Nanobody variants against a bacterial rhodanese-related sulfurtransferase

Here is the target, the sulfurtransferase: MYLLAMVMKQITVDIFEWLQNWYKKQCDGDWEHLYGIKIENIDNPGWSVSVDLIDTALTNRAFEKIQYDHGDDNWLICQVKDNKFEGAGDSDKLVEILSMFKQWVDNS

And here is the starting nanobody: EVQLVESGGGLVQPGRSLTLSCAASGFSLSHRPVGWYRQAPGKQRELVAAIVSKEPHYADSVKGRFTISRDNAKNSIYLQMNSLRPEDTALYYCAALQFYTDSLYWGQGTQVTVSS

The site spanned the target's N-terminal stretch from Leu4 to Thr12, a loop and strands from Ala62 to Asn74, and the C-terminal helix and tail from Val95 to Ser108. The nanobody's CDR1 lay against the strands and that helix, CDR2 reached target Val7, Met8 and Asn107, and CDR3 bridged the two terminal regions. Residues are numbered sequentially along each chain, without an antibody scheme.

Every structure and effect on binding here was computed, so take them as plausible estimates rather than measurements. Each step was compared with the parent, meaning the best design up to that point.

1. We begin in CDR3, with aspartate 102 to asparagine. The aspartate had made a hydrogen bond to target Thr12. Predicted binding was stronger, and this variant became the parent. Asn102 bonded to the backbone of target Gln10 instead, while binder Leu47 lost its contact with target Met8. An amide can donate hydrogen bonds and is easier to bury than a charge, which may explain the gain.

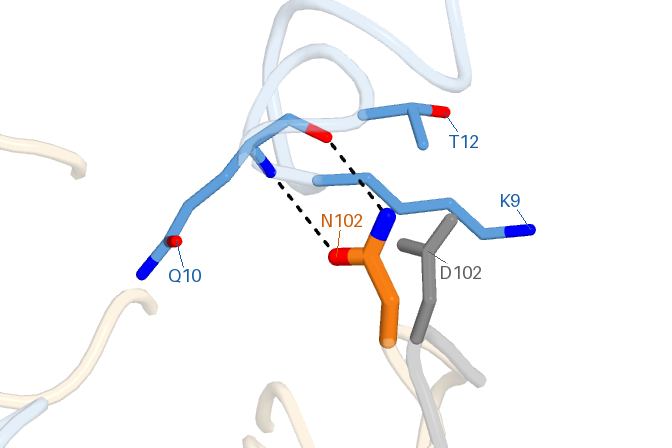
Aspartate 102 to asparagine, with the old side chain in gray, the new one in orange, and target Lys9, Gln10 and Thr12 in blue. Here and below, any dashes link polar atoms that lie close in one sampled model; the text goes by what most predictions agree on, which may be fewer bonds.

2. Also in CDR3 came phenylalanine 99 to tryptophan. The phenyl ring had rested on Ser99, Met100 and Gln103 of the target's C-terminal helix. Predicted affinity was far lower, and the parent stayed. The variant could not be placed reliably on the target, perhaps because the larger ring did not fit against the helix.

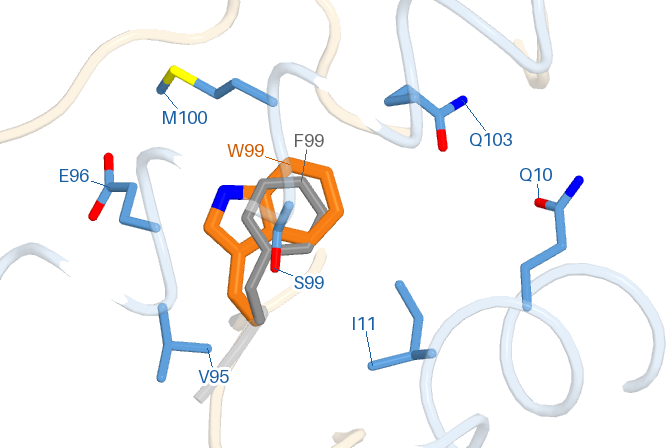
Phenylalanine 99 to tryptophan, near target Glu96, Ser99, Met100 and Gln103.

3. This step paired glycine 35 to lysine, in CDR1, with asparagine 102 to glutamine. The glycine had grazed target Met8, and the asparagine had bonded to the backbone of target Gln10. The pair was computed to be highly unfavorable and was dropped. No dependable binding geometry emerged. Lysine may have crowded Met8, or glutamine may have overreached its partner, but the effects could not be separated.

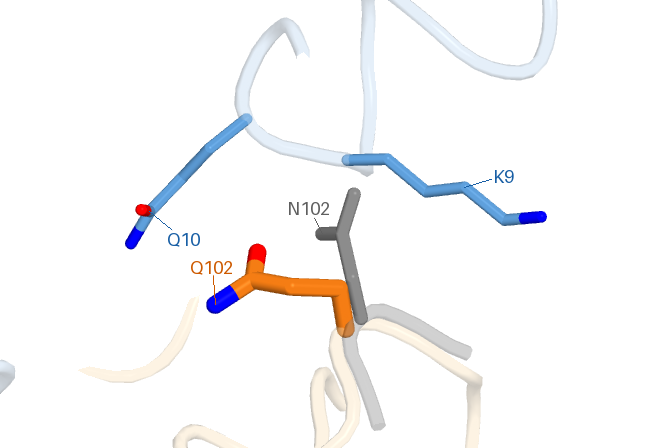
Asparagine 102 to glutamine, laid onto the parent's pose beside target Lys9 and Gln10.

4. Leucine 97 to glycine changed a CDR3 residue that lay against target Gln10. The mutation was expected to hurt greatly, so leucine stayed. The resulting complex was too uncertain to read. Glycine probably left a gap and made the loop more flexible.

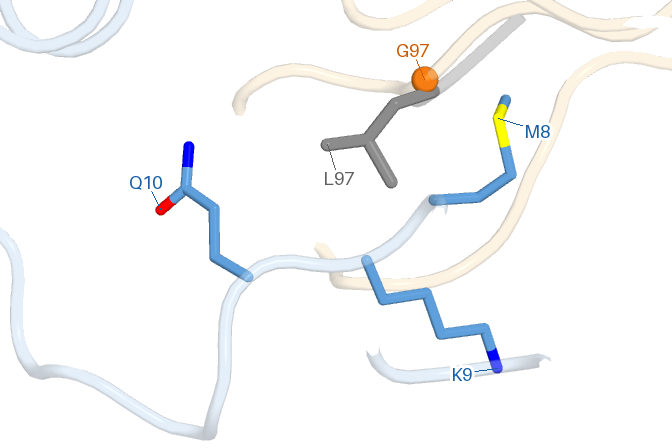
Leucine 97 to glycine, laid onto the parent's pose beside target Met8, Lys9 and Gln10.

5. In CDR1, phenylalanine 27 to asparagine replaced a ring at the edge of target Tyr68. Predicted binding was much weaker, and the mutation was discarded. The variant had no trustworthy placement, which so light a contact did not explain. The ring may have supported the shape of CDR1 from within.

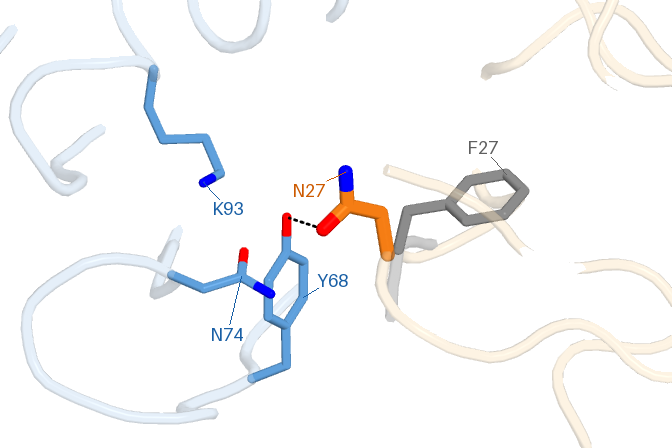
Phenylalanine 27 to asparagine, near target Tyr68, Asn74 and Lys93.

6. Next, lysine 54 to glycine in CDR2 came with tyrosine 100 to threonine in CDR3. The lysine had brushed target Asn107 and Ser108, and the tyrosine had leaned on target Val95. Together they were expected to enhance affinity, and both were carried forward. Gly54 and Thr100 only skimmed Asn107 and Val95, respectively, but binder Phe99 gained contact with target Glu96. Trimming bulky side chains may have let the loops settle, though neither mutation could be credited alone.

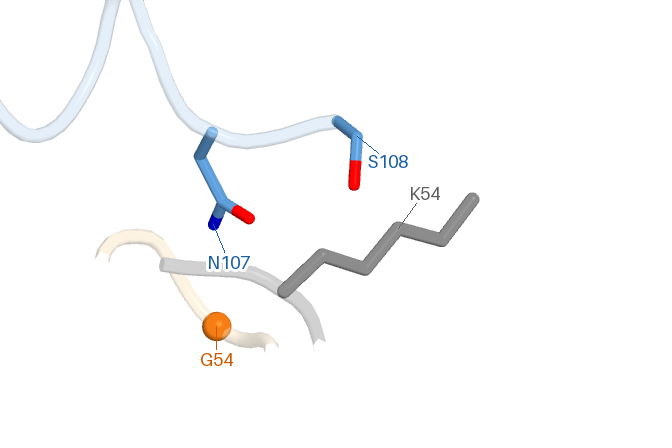
Lysine 54 to glycine, beside target Asn107 and Ser108.

7. Leucine 97 to histidine returned to the side chain that met target Gln10. Predicted affinity was lower, and the parent was retained. The histidine made only glancing contact with target Met8. Binder Asn102 lost its bond to the Gln10 backbone, and binder His31 came away from target Met100. Taken with the glycine result, this suggested a need for nonpolar bulk of leucine's shape.

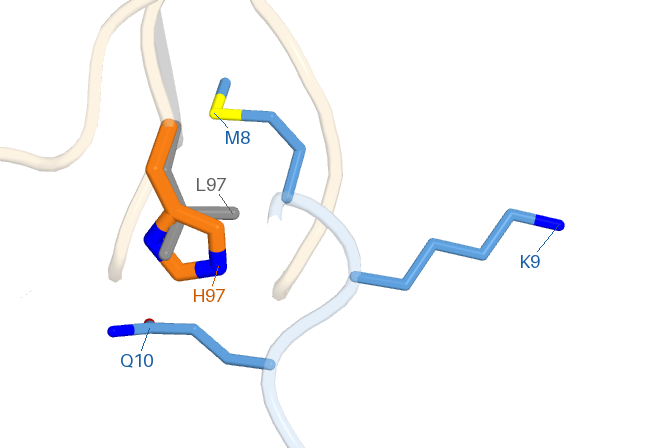
Leucine 97 to histidine, near target Met8, Lys9 and Gln10.

8. Proline 33 to phenylalanine altered a CDR1 residue seated between target Met8 and Gln103. The change was computed to be unfavorable and was not kept. The new ring lay on target Val7, and the nanobody shifted: its Leu47 moved from target Leu4 to Leu3, its Val52 moved from target Val7 to Gln10, and its Ala50 left Met8. The space apparently suited a compact residue.

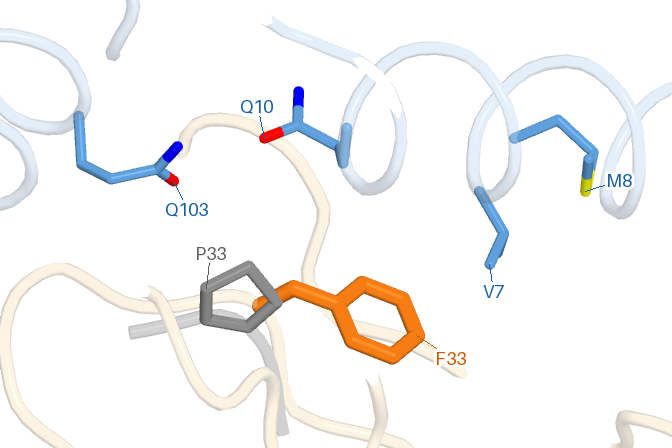
Proline 33 to phenylalanine, among target Val7, Met8, Gln10 and Gln103.

9. Now consider histidine 31 to tyrosine, also in CDR1. The histidine had touched target Phe63, Ile66, Met100 and Trp104 and made a hydrogen bond to the backbone of target Glu64. Predicted affinity was higher, giving a new parent. Tyr31 kept that bond and most of the packing, exchanging Met100 for target Asn107. Its larger ring probably filled this mostly hydrophobic pocket better while still offering the backbone a polar group.

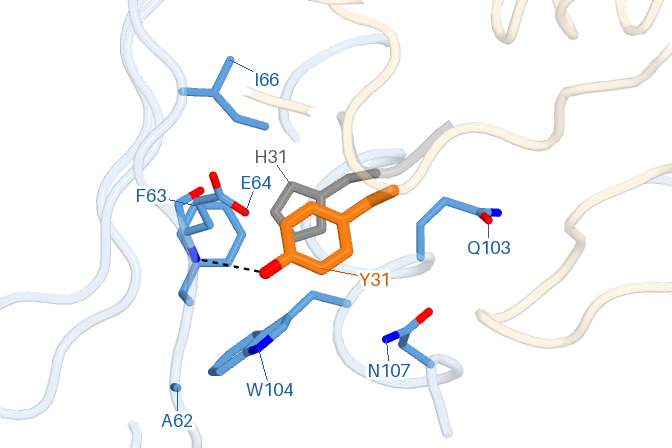
Histidine 31 to tyrosine, among target Phe63, Glu64, Ile66, Trp104 and Asn107.

10. Tyrosine 31 to tryptophan replaced the ring that occupied this pocket and bonded to target Glu64. It was expected to reduce affinity, so tyrosine remained. Tryptophan touched the same four residues but lacked the hydrogen bond, and binder Thr100 lost contact with target Val95. The indole nitrogen was presumably poorly placed to stand in for the hydroxyl.

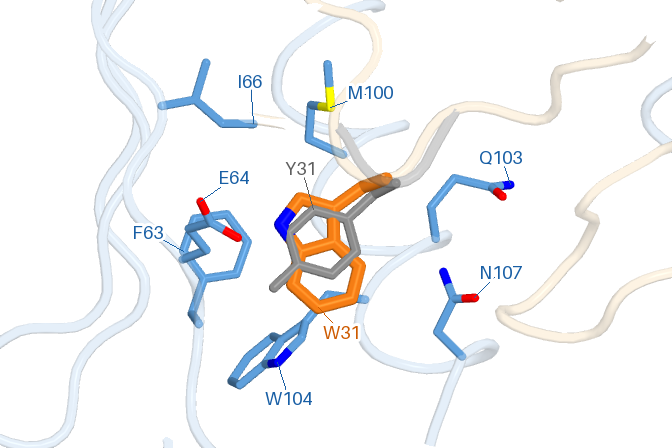
Tyrosine 31 to tryptophan, with target Phe63, Glu64, Ile66, Trp104 and Asn107.

11. In CDR2, serine 53 to asparagine changed a residue in light contact with target Asp106, Asn107 and Ser108. Predicted binding was about the same, and the parent stood. Asn53 rested against Asp106 and formed backbone hydrogen bonds with Ser108. Such contacts at the end of the target chain may merely have replaced bonds to water.

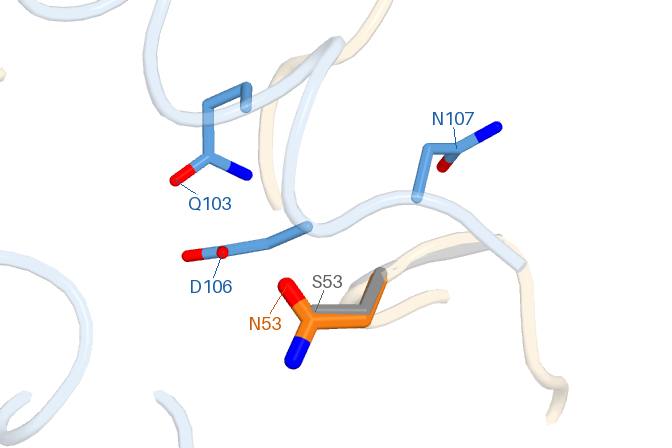
Serine 53 to asparagine, near target Gln103, Asp106 and Asn107.

12. Serine 53 to lysine put a positive charge beside those same three target residues. The mutation was computed to be roughly neutral and was not adopted. Lysine made the same contacts as asparagine, with no salt bridge to target Asp106. The hydrogen bonds ran through the backbone, which may be why the side chain mattered little.

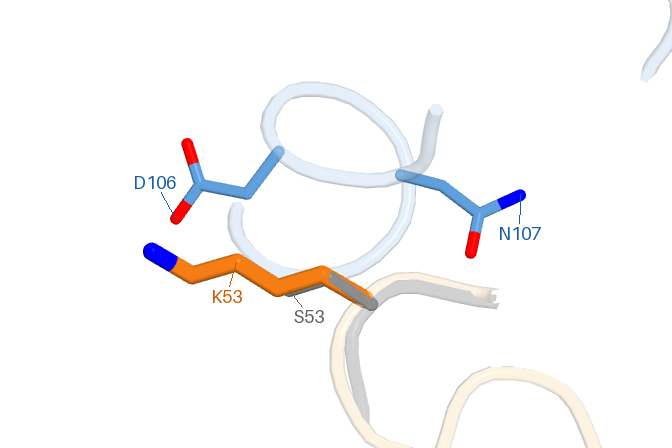
Serine 53 to lysine, beside target Asp106 and Asn107.

13. Back in CDR1 came serine 28 to glycine. The serine had sat against target Tyr68. Predicted binding was weaker, and serine was kept. Glycine only grazed target Tyr68 and Met100, so the likely costs were a small loss of packing and a looser loop.

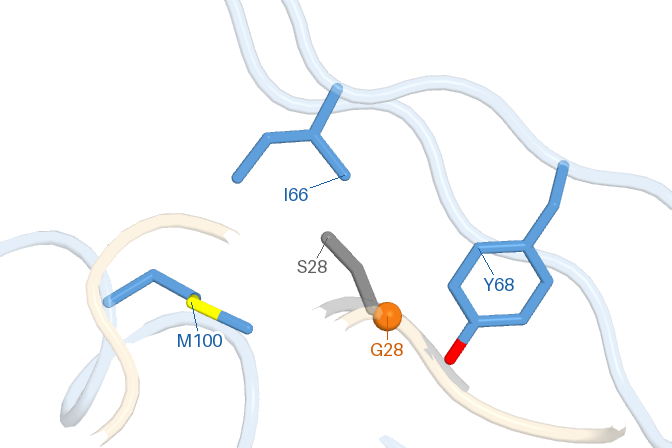
Serine 28 to glycine, near target Ile66, Tyr68 and Met100.

14. Phenylalanine 99 to histidine changed the ring covering target Glu96, Ser99, Met100 and Gln103. This was expected to hurt, and the parent stayed. Histidine made a hydrogen bond to Glu96 and still touched Ser99 and Met100, but it left Gln103, which binder Tyr31 picked up. A polar bond apparently could not repay the loss of a broader nonpolar face.

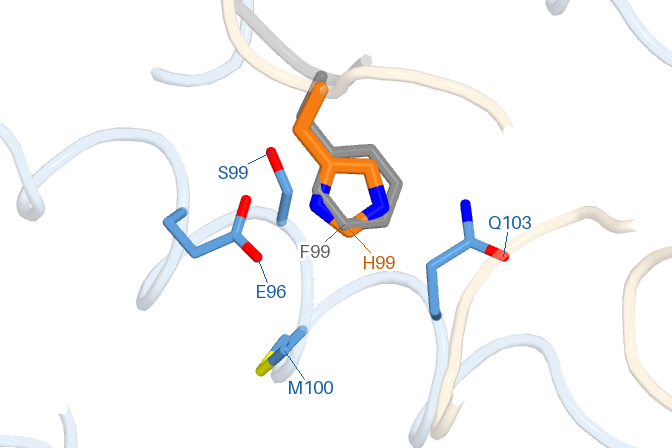
Phenylalanine 99 to histidine, with target Glu96, Ser99, Met100 and Gln103.

15. Tyrosine 31 to phenylalanine removed the hydroxyl from the residue bonded to the target's Glu64 backbone. Predicted affinity was lower, so tyrosine was retained. The ring kept all four packing partners, but the hydrogen bond disappeared, as did the packing of binder Asn72 against Glu64. Like the tryptophan result, this pointed to the backbone bond as part of tyrosine's value.

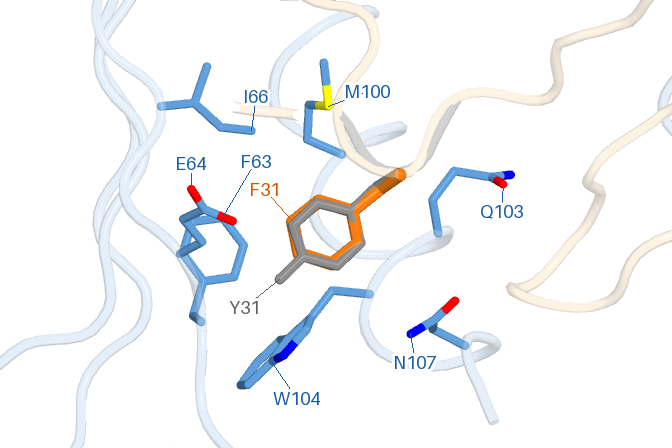
Tyrosine 31 to phenylalanine, among target Phe63, Glu64, Ile66, Trp104 and Asn107.

16. Next door, arginine 32 to histidine replaced a residue that formed a salt bridge with target Glu96. The mutation was computed to be unfavorable and was set aside. Histidine made a hydrogen bond to Glu96 instead. Binder Pro33 and Leu97 gained contact with target Ile11, but some packing on target Met8 and Met100 was lost. Being shorter and mostly uncharged, histidine was probably a poorer partner for the glutamate.

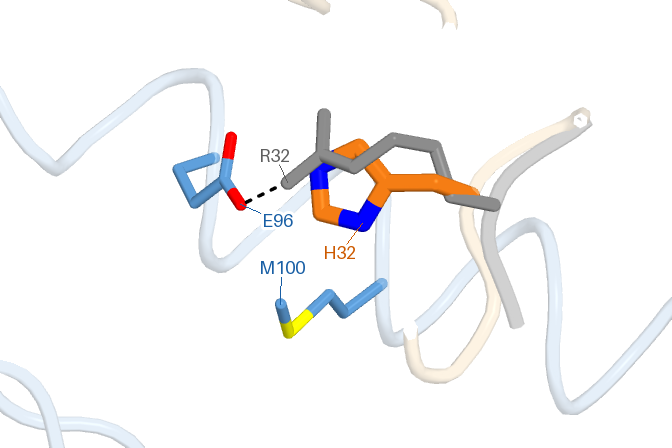
Arginine 32 to histidine, beside target Glu96 and Met100.

17. Tyrosine 58 to valine in CDR2 was combined with leucine 104 to tryptophan in CDR3. The tyrosine had brushed target Leu4, and the leucine had lain on target Met8 and Lys9. Predicted affinity was essentially unchanged, and neither mutation was kept. The valine skimmed target Leu3, and the tryptophan met target Val7. Other binder residues gained contacts with Leu3 and lost them with Met8, so gains and losses may have cancelled.

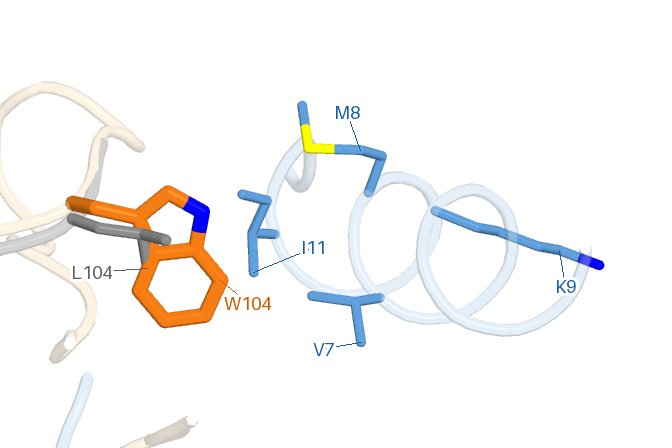
Leucine 104 to tryptophan, near target Val7, Met8, Lys9 and Ile11.

The best design overall was the one from step 9: EVQLVESGGGLVQPGRSLTLSCAASGFSLSYRPVGWYRQAPGKQRELVAAIVSGEPHYADSVKGRFTISRDNAKNSIYLQMNSLRPEDTALYYCAALQFTTNSLYWGQGTQVTVSS

It carried aspartate 102 to asparagine, lysine 54 to glycine, tyrosine 100 to threonine and histidine 31 to tyrosine. Its predicted binding was far stronger than that of the start, and its interface was modelled with confidence. In that complex, binder Asn102 bonded to target Thr12, so its exact partner varied between predictions.

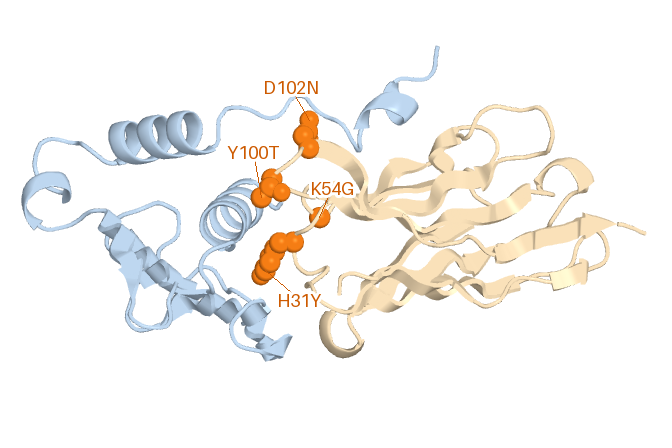
The whole final complex, with the target in pale blue, the nanobody in pale orange, and side chains that differ from the start as orange spheres.

So what did this target want from a binder? In CDR1, the predictions favored tyrosine at 31, with a ring for the pocket of target Phe63, Ile66 and Trp104 and a hydroxyl for the Glu64 backbone. They also favored arginine at 32 opposite target Glu96, a compact proline at 33, serine at 28 against target Tyr68, and phenylalanine at 27, probably as loop support. In CDR3, they preferred phenylalanine at 99 on the C-terminal helix, leucine at 97 beside target Gln10, and a neutral asparagine at 102. Small residues at 54 and 100 were favored as a pair, while position 53 tolerated both polar substitutes.

The predictions argued against bulk at binder position 33, a larger or more polar ring at 99, rings at 31 that gave up the backbone bond, and glycine at 28 or 97. Extra contacts from position 53 to the target's tail brought no predicted gain.